# Mutating a nanobody against adenosylmethionine decarboxylase

The nanobody in this study covered a largely helical surface of adenosylmethionine decarboxylase from Bacteroidota, where hydrophobic side chains lay among polar and acidic ones. All structures and binding outcomes described here were computed, not measured.

Target sequence: MSYQPGKHLIATLNTAHTANLQKYELCKELIDQLIQEHQLQKLGEVYHNFSPAGFTAVVCLSESHLSLHTWPEYGKVNLDIYLSNFQRSNDGAVQQIFDALQSFFVGDIVHSQTIIR

Starting nanobody: EVQLVESGGGVVQPGRSLRLSCAASGFKFHLLPNHWVRQAPGKGLEWIGNINSAGETLYNPSLKSLVTISRDDSTNTLYLQMNSLRAEDTAIYYCARIGGNSSDVLIYLRAFDSWGKGTLVTVSS

Here is the predicted structure of the unmutated complex.
Amino acid sequence: MSYQPGKHLIATLNTAHTANLQKYELCKELIDQLIQEHQLQKLGEVYHNFSPAGFTAVVCLSESHLSLHTWPEYGKVNLDIYLSNFQRSNDGAVQQIFDALQSFFVGDIVHSQTIIR
Amino acid sequence: EVQLVESGGGVVQPGRSLRLSCAASGFKFHLLPNHWVRQAPGKGLEWIGNINSAGETLYNPSLKSLVTISRDDSTNTLYLQMNSLRAEDTAIYYCARIGGNSSDVLIYLRAFDSWGKGTLVTVSS
């Protein structure tokens, strides 16, 4: 089986609605739902709430990873989504997961870059 | 798996009000934007409006004064309140979870997201 490049999406969101940037619990609920809906396999994860607010997360998937970091004091979220195309195409899933997270954070894109790797 | 079930349709007289409900299983409405759309007989899909994760609503400008979208997070239920119903409001009404942040009709068609089976509203004089 030949190597198939995957889609790696990196983005920064800006939002005036900082409630969902404060703690990871609701974001984790959404990410777990997206993992299940896209038939991805979670291998491990780290979520950490900062004091007094903000969180960071890294989710390890059998088909690569997802990470994010929130900055409530600046209304910013950094996102990183990479899914491999080993046994199936996941390019659509990368975009759909990003769109869902953007909607969850009520965010506008400040920067976005897609790398094929 | 994600399921959406609309209810509350029926036959109503012009000028009356009706509230439609959408019950969800397999996901929670407050995490993502949720939409109401309708399809009148012989017509294409018409977007009614949405409610986002922050609870903010956005409506089709032609319907804005006639409809209100709300949700009850404790029951995981989405609502569409319609007032001053007219014969032209006869349609099948659908609730939809659409991935992403767009109300574009093409996204409804492409997303392969969750749709209910619809509930028929007939406005007859």

At the outset, the binder's CDR1 loop placed L31 against target E29, L30 and F104, and L32 against target L30 and A100. In CDR2, E56 hydrogen-bonded to target H17, and in CDR3, R97 formed a salt bridge with target E37. Each variant was made from the best design so far and compared with it.

## N52D

N52D left the ranking about the same. Both asparagine and aspartate at this CDR2 position only grazed target V106. Nearby contacts shifted, with binder S53 trading its hydrogen bonds to the target backbone for one to target N20. The starting design was retained.

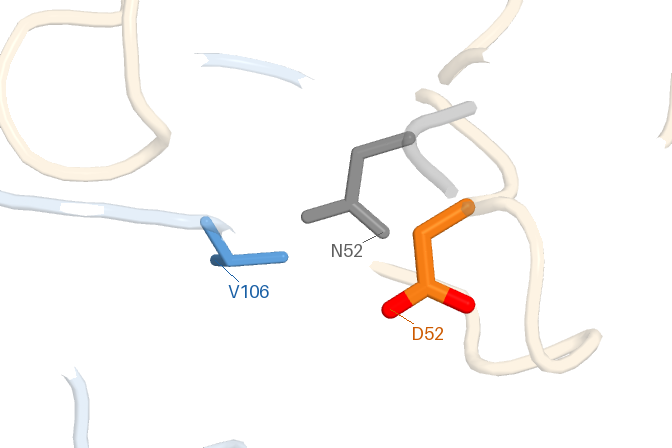
N52D beside target V106, with the old side chain in gray, the new one in orange and the target in blue. Dashes in these pictures mark polar contacts in a single prediction; the discussion ignores those that don't recur across predictions.

## S53A

Predicted affinity was essentially unchanged by S53A, which was not kept. Alanine lost serine's hydrogen bonds to the backbone of target S103 and F104 but still rested against F104, suggesting that those bonds contributed little net benefit.

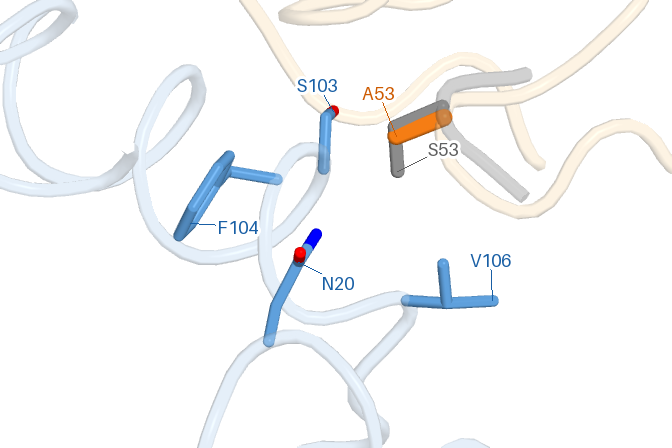
S53A with target N20, S103, F104 and V106.

## G99Y

The G99Y variant ranked far higher. Glycine in CDR3 had scarcely reached target D99. Tyrosine lay against target L34, Q96 and A100, hydrogen-bonded to target E37, and took over binder G100's backbone bond to target S103. Binder F112 also gained contacts with target E37, H38 and Q96. Filling unused space along the helices probably explained the gain, and this became the best design so far.

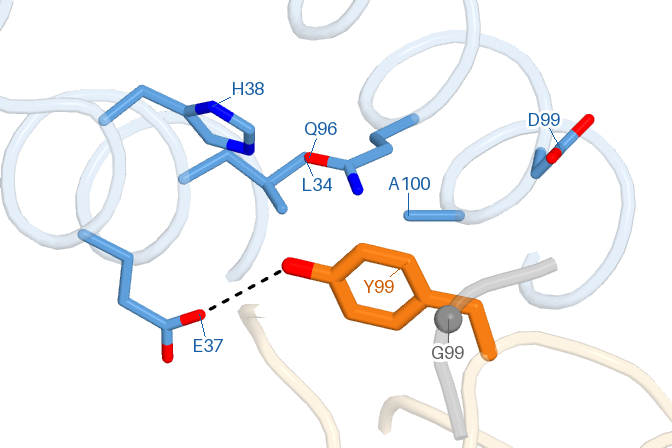
G99Y with target L34, E37, H38, Q96, D99 and A100.

## L32F

By the model, L32F made binding neither more nor less likely. Phenylalanine kept leucine's contact with target L30 and exchanged target A100 for Q33, apparently an even trade. Leucine stayed.

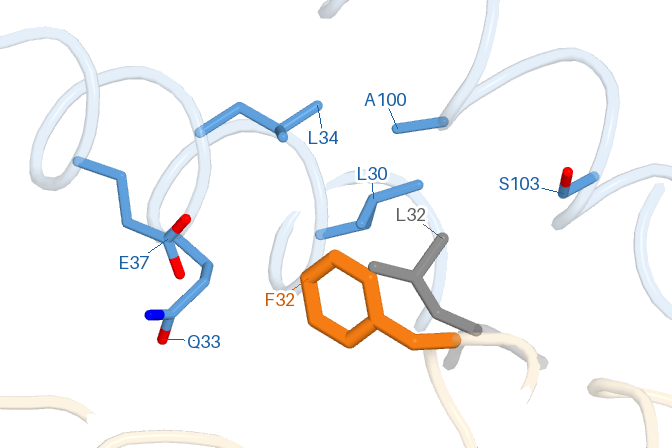
L32F among target residues including L30, Q33 and A100.

## S53P + R110E + A111Y

S53P + R110E + A111Y ranked about level and was set aside. Proline met target S103, F104 and V106, and tyrosine settled against target Q96. However, R110E removed a salt bridge to target D99, and binder F112 lost target H38 and Q96. Gains and losses may have cancelled.

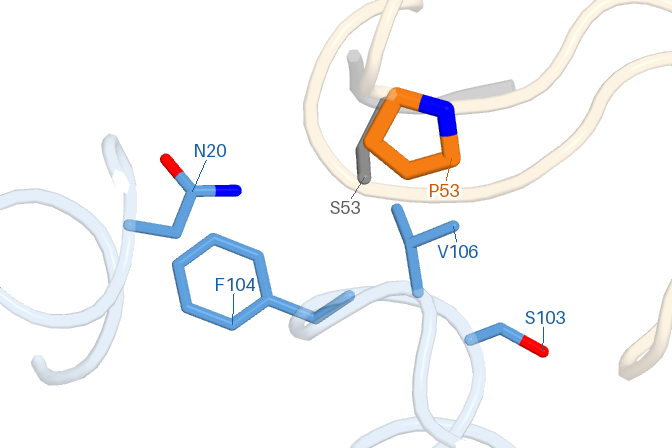
S53P with target N20, S103, F104 and V106.

## F27W + F112L

Predicted affinity was lower with F27W + F112L, so neither was kept. Tryptophan in CDR1 added target L30 to the existing Q33 contact, while leucine in CDR3 held target E37 and H38 but lost Q96. The smaller residue at binder position 112 was a plausible cause, though neither mutation was tested alone.

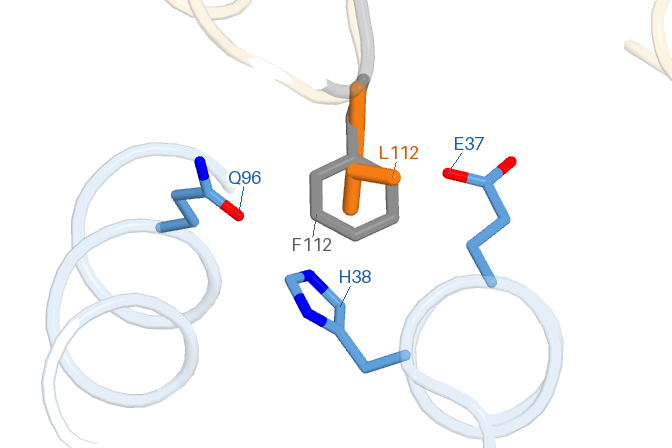
F112L with target E37, H38 and Q96.

## S53W + F112L

S53W + F112L ranked far lower and was discarded. The binder could not be placed reliably, so no new contacts could explain the drop. Tryptophan may have been too bulky where serine had approached the target backbone, compounding any cost of F112L.

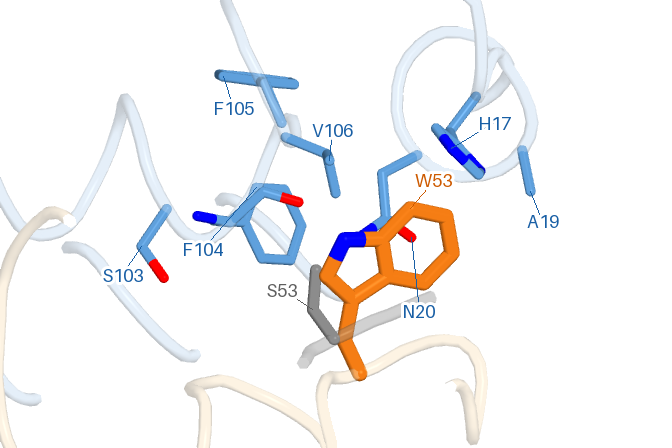
S53W among target residues including H17, N20, S103 and F104.

## G26R + L31Y + S53R

With G26R + L31Y + S53R, the model found binding far less likely and gave no dependable arrangement of the complex. Binder G26 had made a backbone hydrogen bond to target Q33, while binder L31 and S53 both touched target F104. All three replacements were larger, so crowding was possible, but none could be singled out. All were dropped.

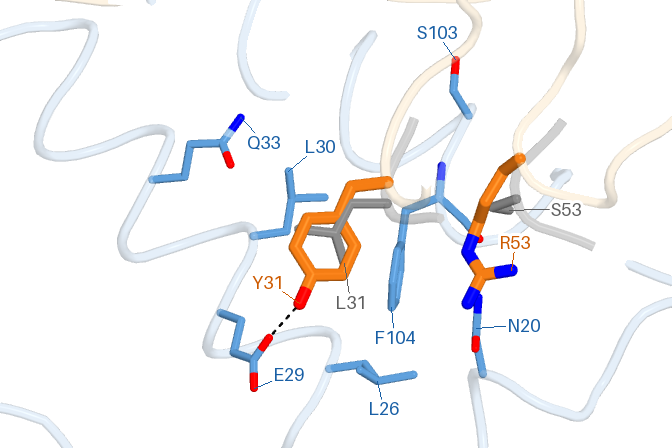
L31Y and S53R with target residues including L26, E29, S103 and F104.

## P33R

P33R alone sent predicted affinity far lower and was rejected. The CDR1 proline had rested on target S103, and without it the binder's placement became uncertain. A long, charged arginine may have fitted poorly, or the loop may have needed proline's rigidity.

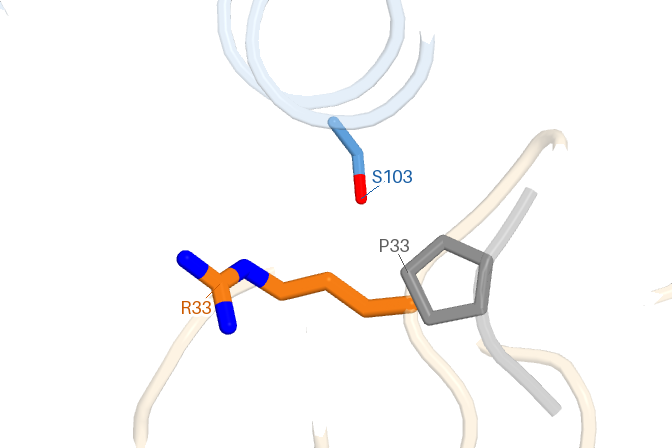
P33R beside target S103.

## R97K + F112I

The R97K + F112I variant ranked lower and was not kept. Lysine preserved the salt bridge to target E37, but isoleucine maintained none of phenylalanine's contacts, and binder G26 lost its bond to target Q33. This again suggested, without isolating it, a role for the ring at binder position 112.

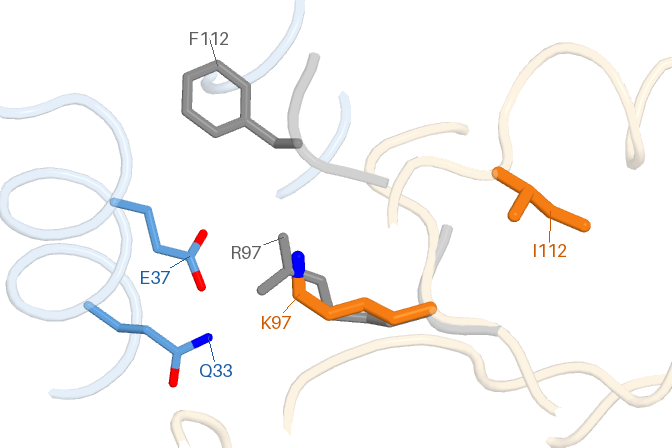
F112I and R97K with target Q33 and E37, the old binder laid onto the new pose.

## H30Y + S53P

H30Y + S53P gave higher predicted affinity, and both joined G99Y in the best design so far. Tyrosine in CDR1 lay against target L26, as histidine had. Proline replaced serine's hydrogen bonds with broader packing across target S103, F104 and V106, while binder K28 lost a salt bridge to target E29. Better nonpolar contact may have outweighed these polar losses, but the credit belonged to the pair.

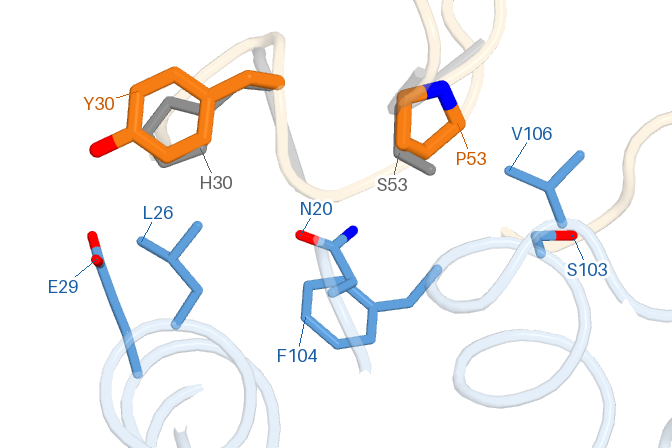
S53P and H30Y with target N20, L26, E29, S103, F104 and V106.

## K28R + Y30M + N52V

K28R + Y30M + N52V was less likely to bind, by the model, and was abandoned. Arginine formed a salt bridge with target E29, which lysine had only brushed. Methionine and valine preserved the contacts with target L26 and V106, respectively. These contacts did not explain the decline.

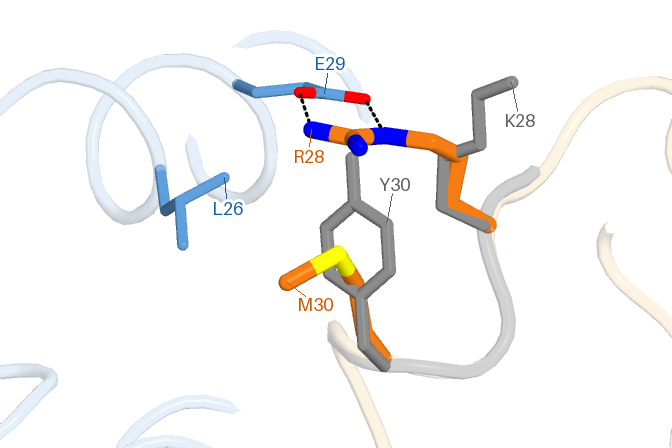
Y30M and K28R with target L26 and E29.

## N101L

The ranking hardly moved with N101L. Leucine in CDR3 made fuller contact with target S103 than asparagine had, and binder Y30 gained a hydrogen bond to target E29. Neither seemed to add much, and asparagine remained.

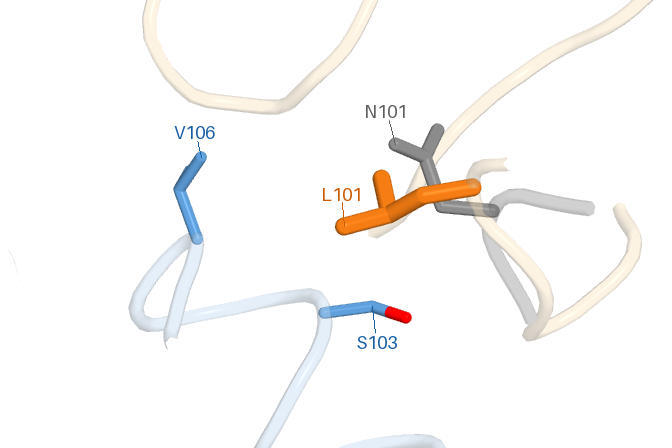
N101L with target S103 and V106.

## L32F + Y99L + N101L

L32F + Y99L + N101L ranked higher and became the best design so far. Binder F32 gave up target A100 but covered target L30, Q33 and L34. Binder L99 lost tyrosine's hydrogen bonds and sat against target Q96, D99 and A100, while binder L101 spanned target S103 and V106. Binder Y30 also engaged target E29.

L32F and N101L had each been neutral alone. The smaller residue at binder position 99 may have freed target L34 for binder F32 and F112, both of which now reached it, although Y99L was never tested by itself.

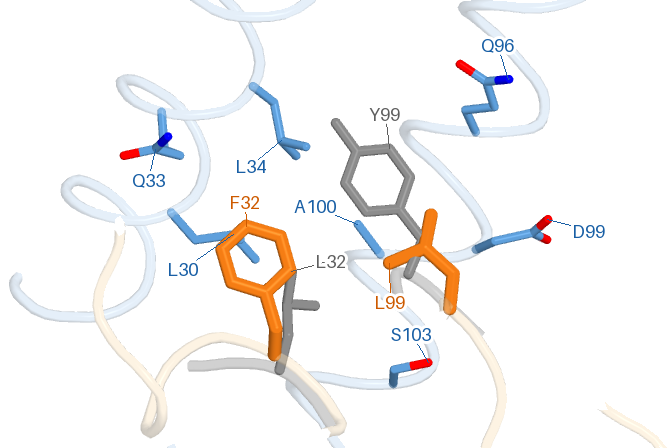
Y99L and L32F with target residues including L30, Q33, L34, Q96 and A100.

## L99Y + G100S + Y108N

Predicted affinity held steady with L99Y + G100S + Y108N, which was not adopted. Tyrosine regained hydrogen bonds to target E37, H38 and S103, but binder F112 lost target L34. Binder position 100 still only skimmed target S103, and binder position 108 made no lasting contact before or after.

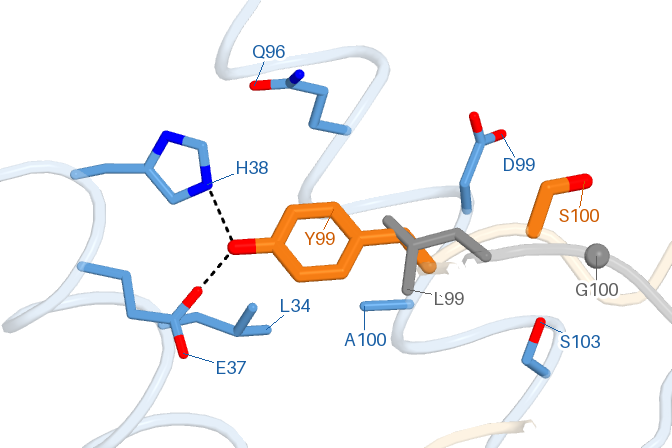
L99Y and G100S with target residues including L34, E37, H38 and S103.

## N34T + L99Y

N34T + L99Y ranked about the same, leaving the best design so far in place. Binder position 34 had no stable target contact with either side chain. Tyrosine added a hydrogen bond to target E37, while binder F112 again lost target L34. Leucine and tyrosine thus appeared roughly interchangeable in this setting.

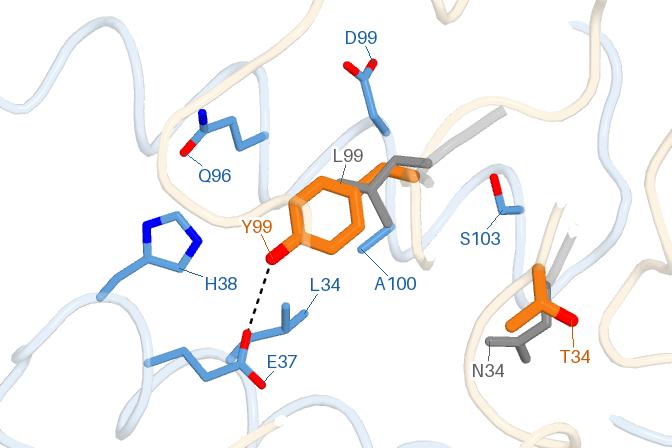
L99Y and N34T with target residues including L34, E37, Q96 and A100.

## L31K

L31K made binding far less likely in the model, and the variant had no reliable placement. Leucine had touched target E29, L30 and F104. Although lysine could in principle pair with the glutamate, burying its charge against the two hydrophobic residues was probably too costly. Leucine was retained.

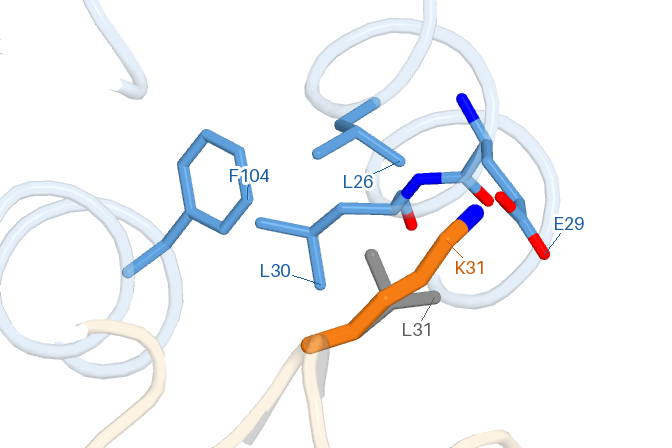
L31K with target L26, E29, L30 and F104, the variant laid onto the earlier design's pose.

## The resulting design

The best design overall came from the L32F + Y99L + N101L variant and differed from the start by H30Y + L32F + S53P + G99L + N101L. It ranked far higher than the starting nanobody, and its interface was predicted with confidence.

Final sequence: EVQLVESGGGVVQPGRSLRLSCAASGFKFYLFPNHWVRQAPGKGLEWIGNINPAGETLYNPSLKSLVTISRDDSTNTLYLQMNSLRAEDTAIYYCARILGLSSDVLIYLRAFDSWGKGTLVTVSS

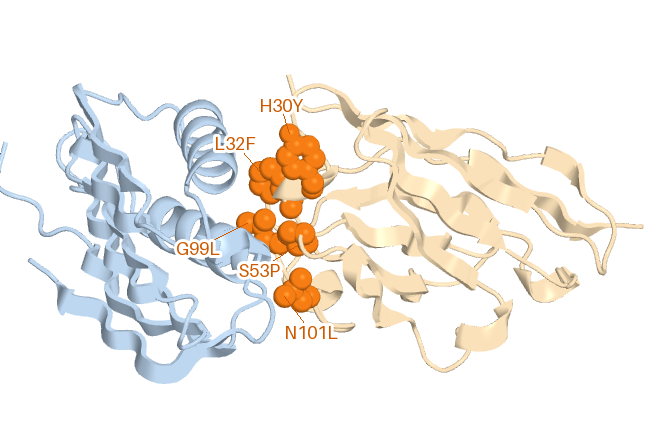
The final complex, with the target in pale blue, the binder in pale orange and side chains that differ from the start as orange spheres.

## What this target wants from a binder

The predictions favored broad hydrophobic coverage of the helices. The clearest preference was for a substantial side chain at binder position 99, against target Q96 and A100, where tyrosine or leucine served. They also favored binder L31 against target L30 and F104, binder P33 against target S103 and, on evidence from paired mutations, binder F112 beside target E37 and H38.

Binder Y30 and P53 helped as a pair, and F32 and L101 within a combination. Around this packing, the final design retained the salt bridge from binder R97 to target E37 and the hydrogen bond from binder E56 to target H17, though the need for neither was tested.

The predictions argued against lysine at binder position 31, arginine at 33, and combinations placing bulky residues at 53 or aliphatic ones at 112. An added hydrogen bond or salt bridge was not, by itself, a dependable route to higher predicted affinity.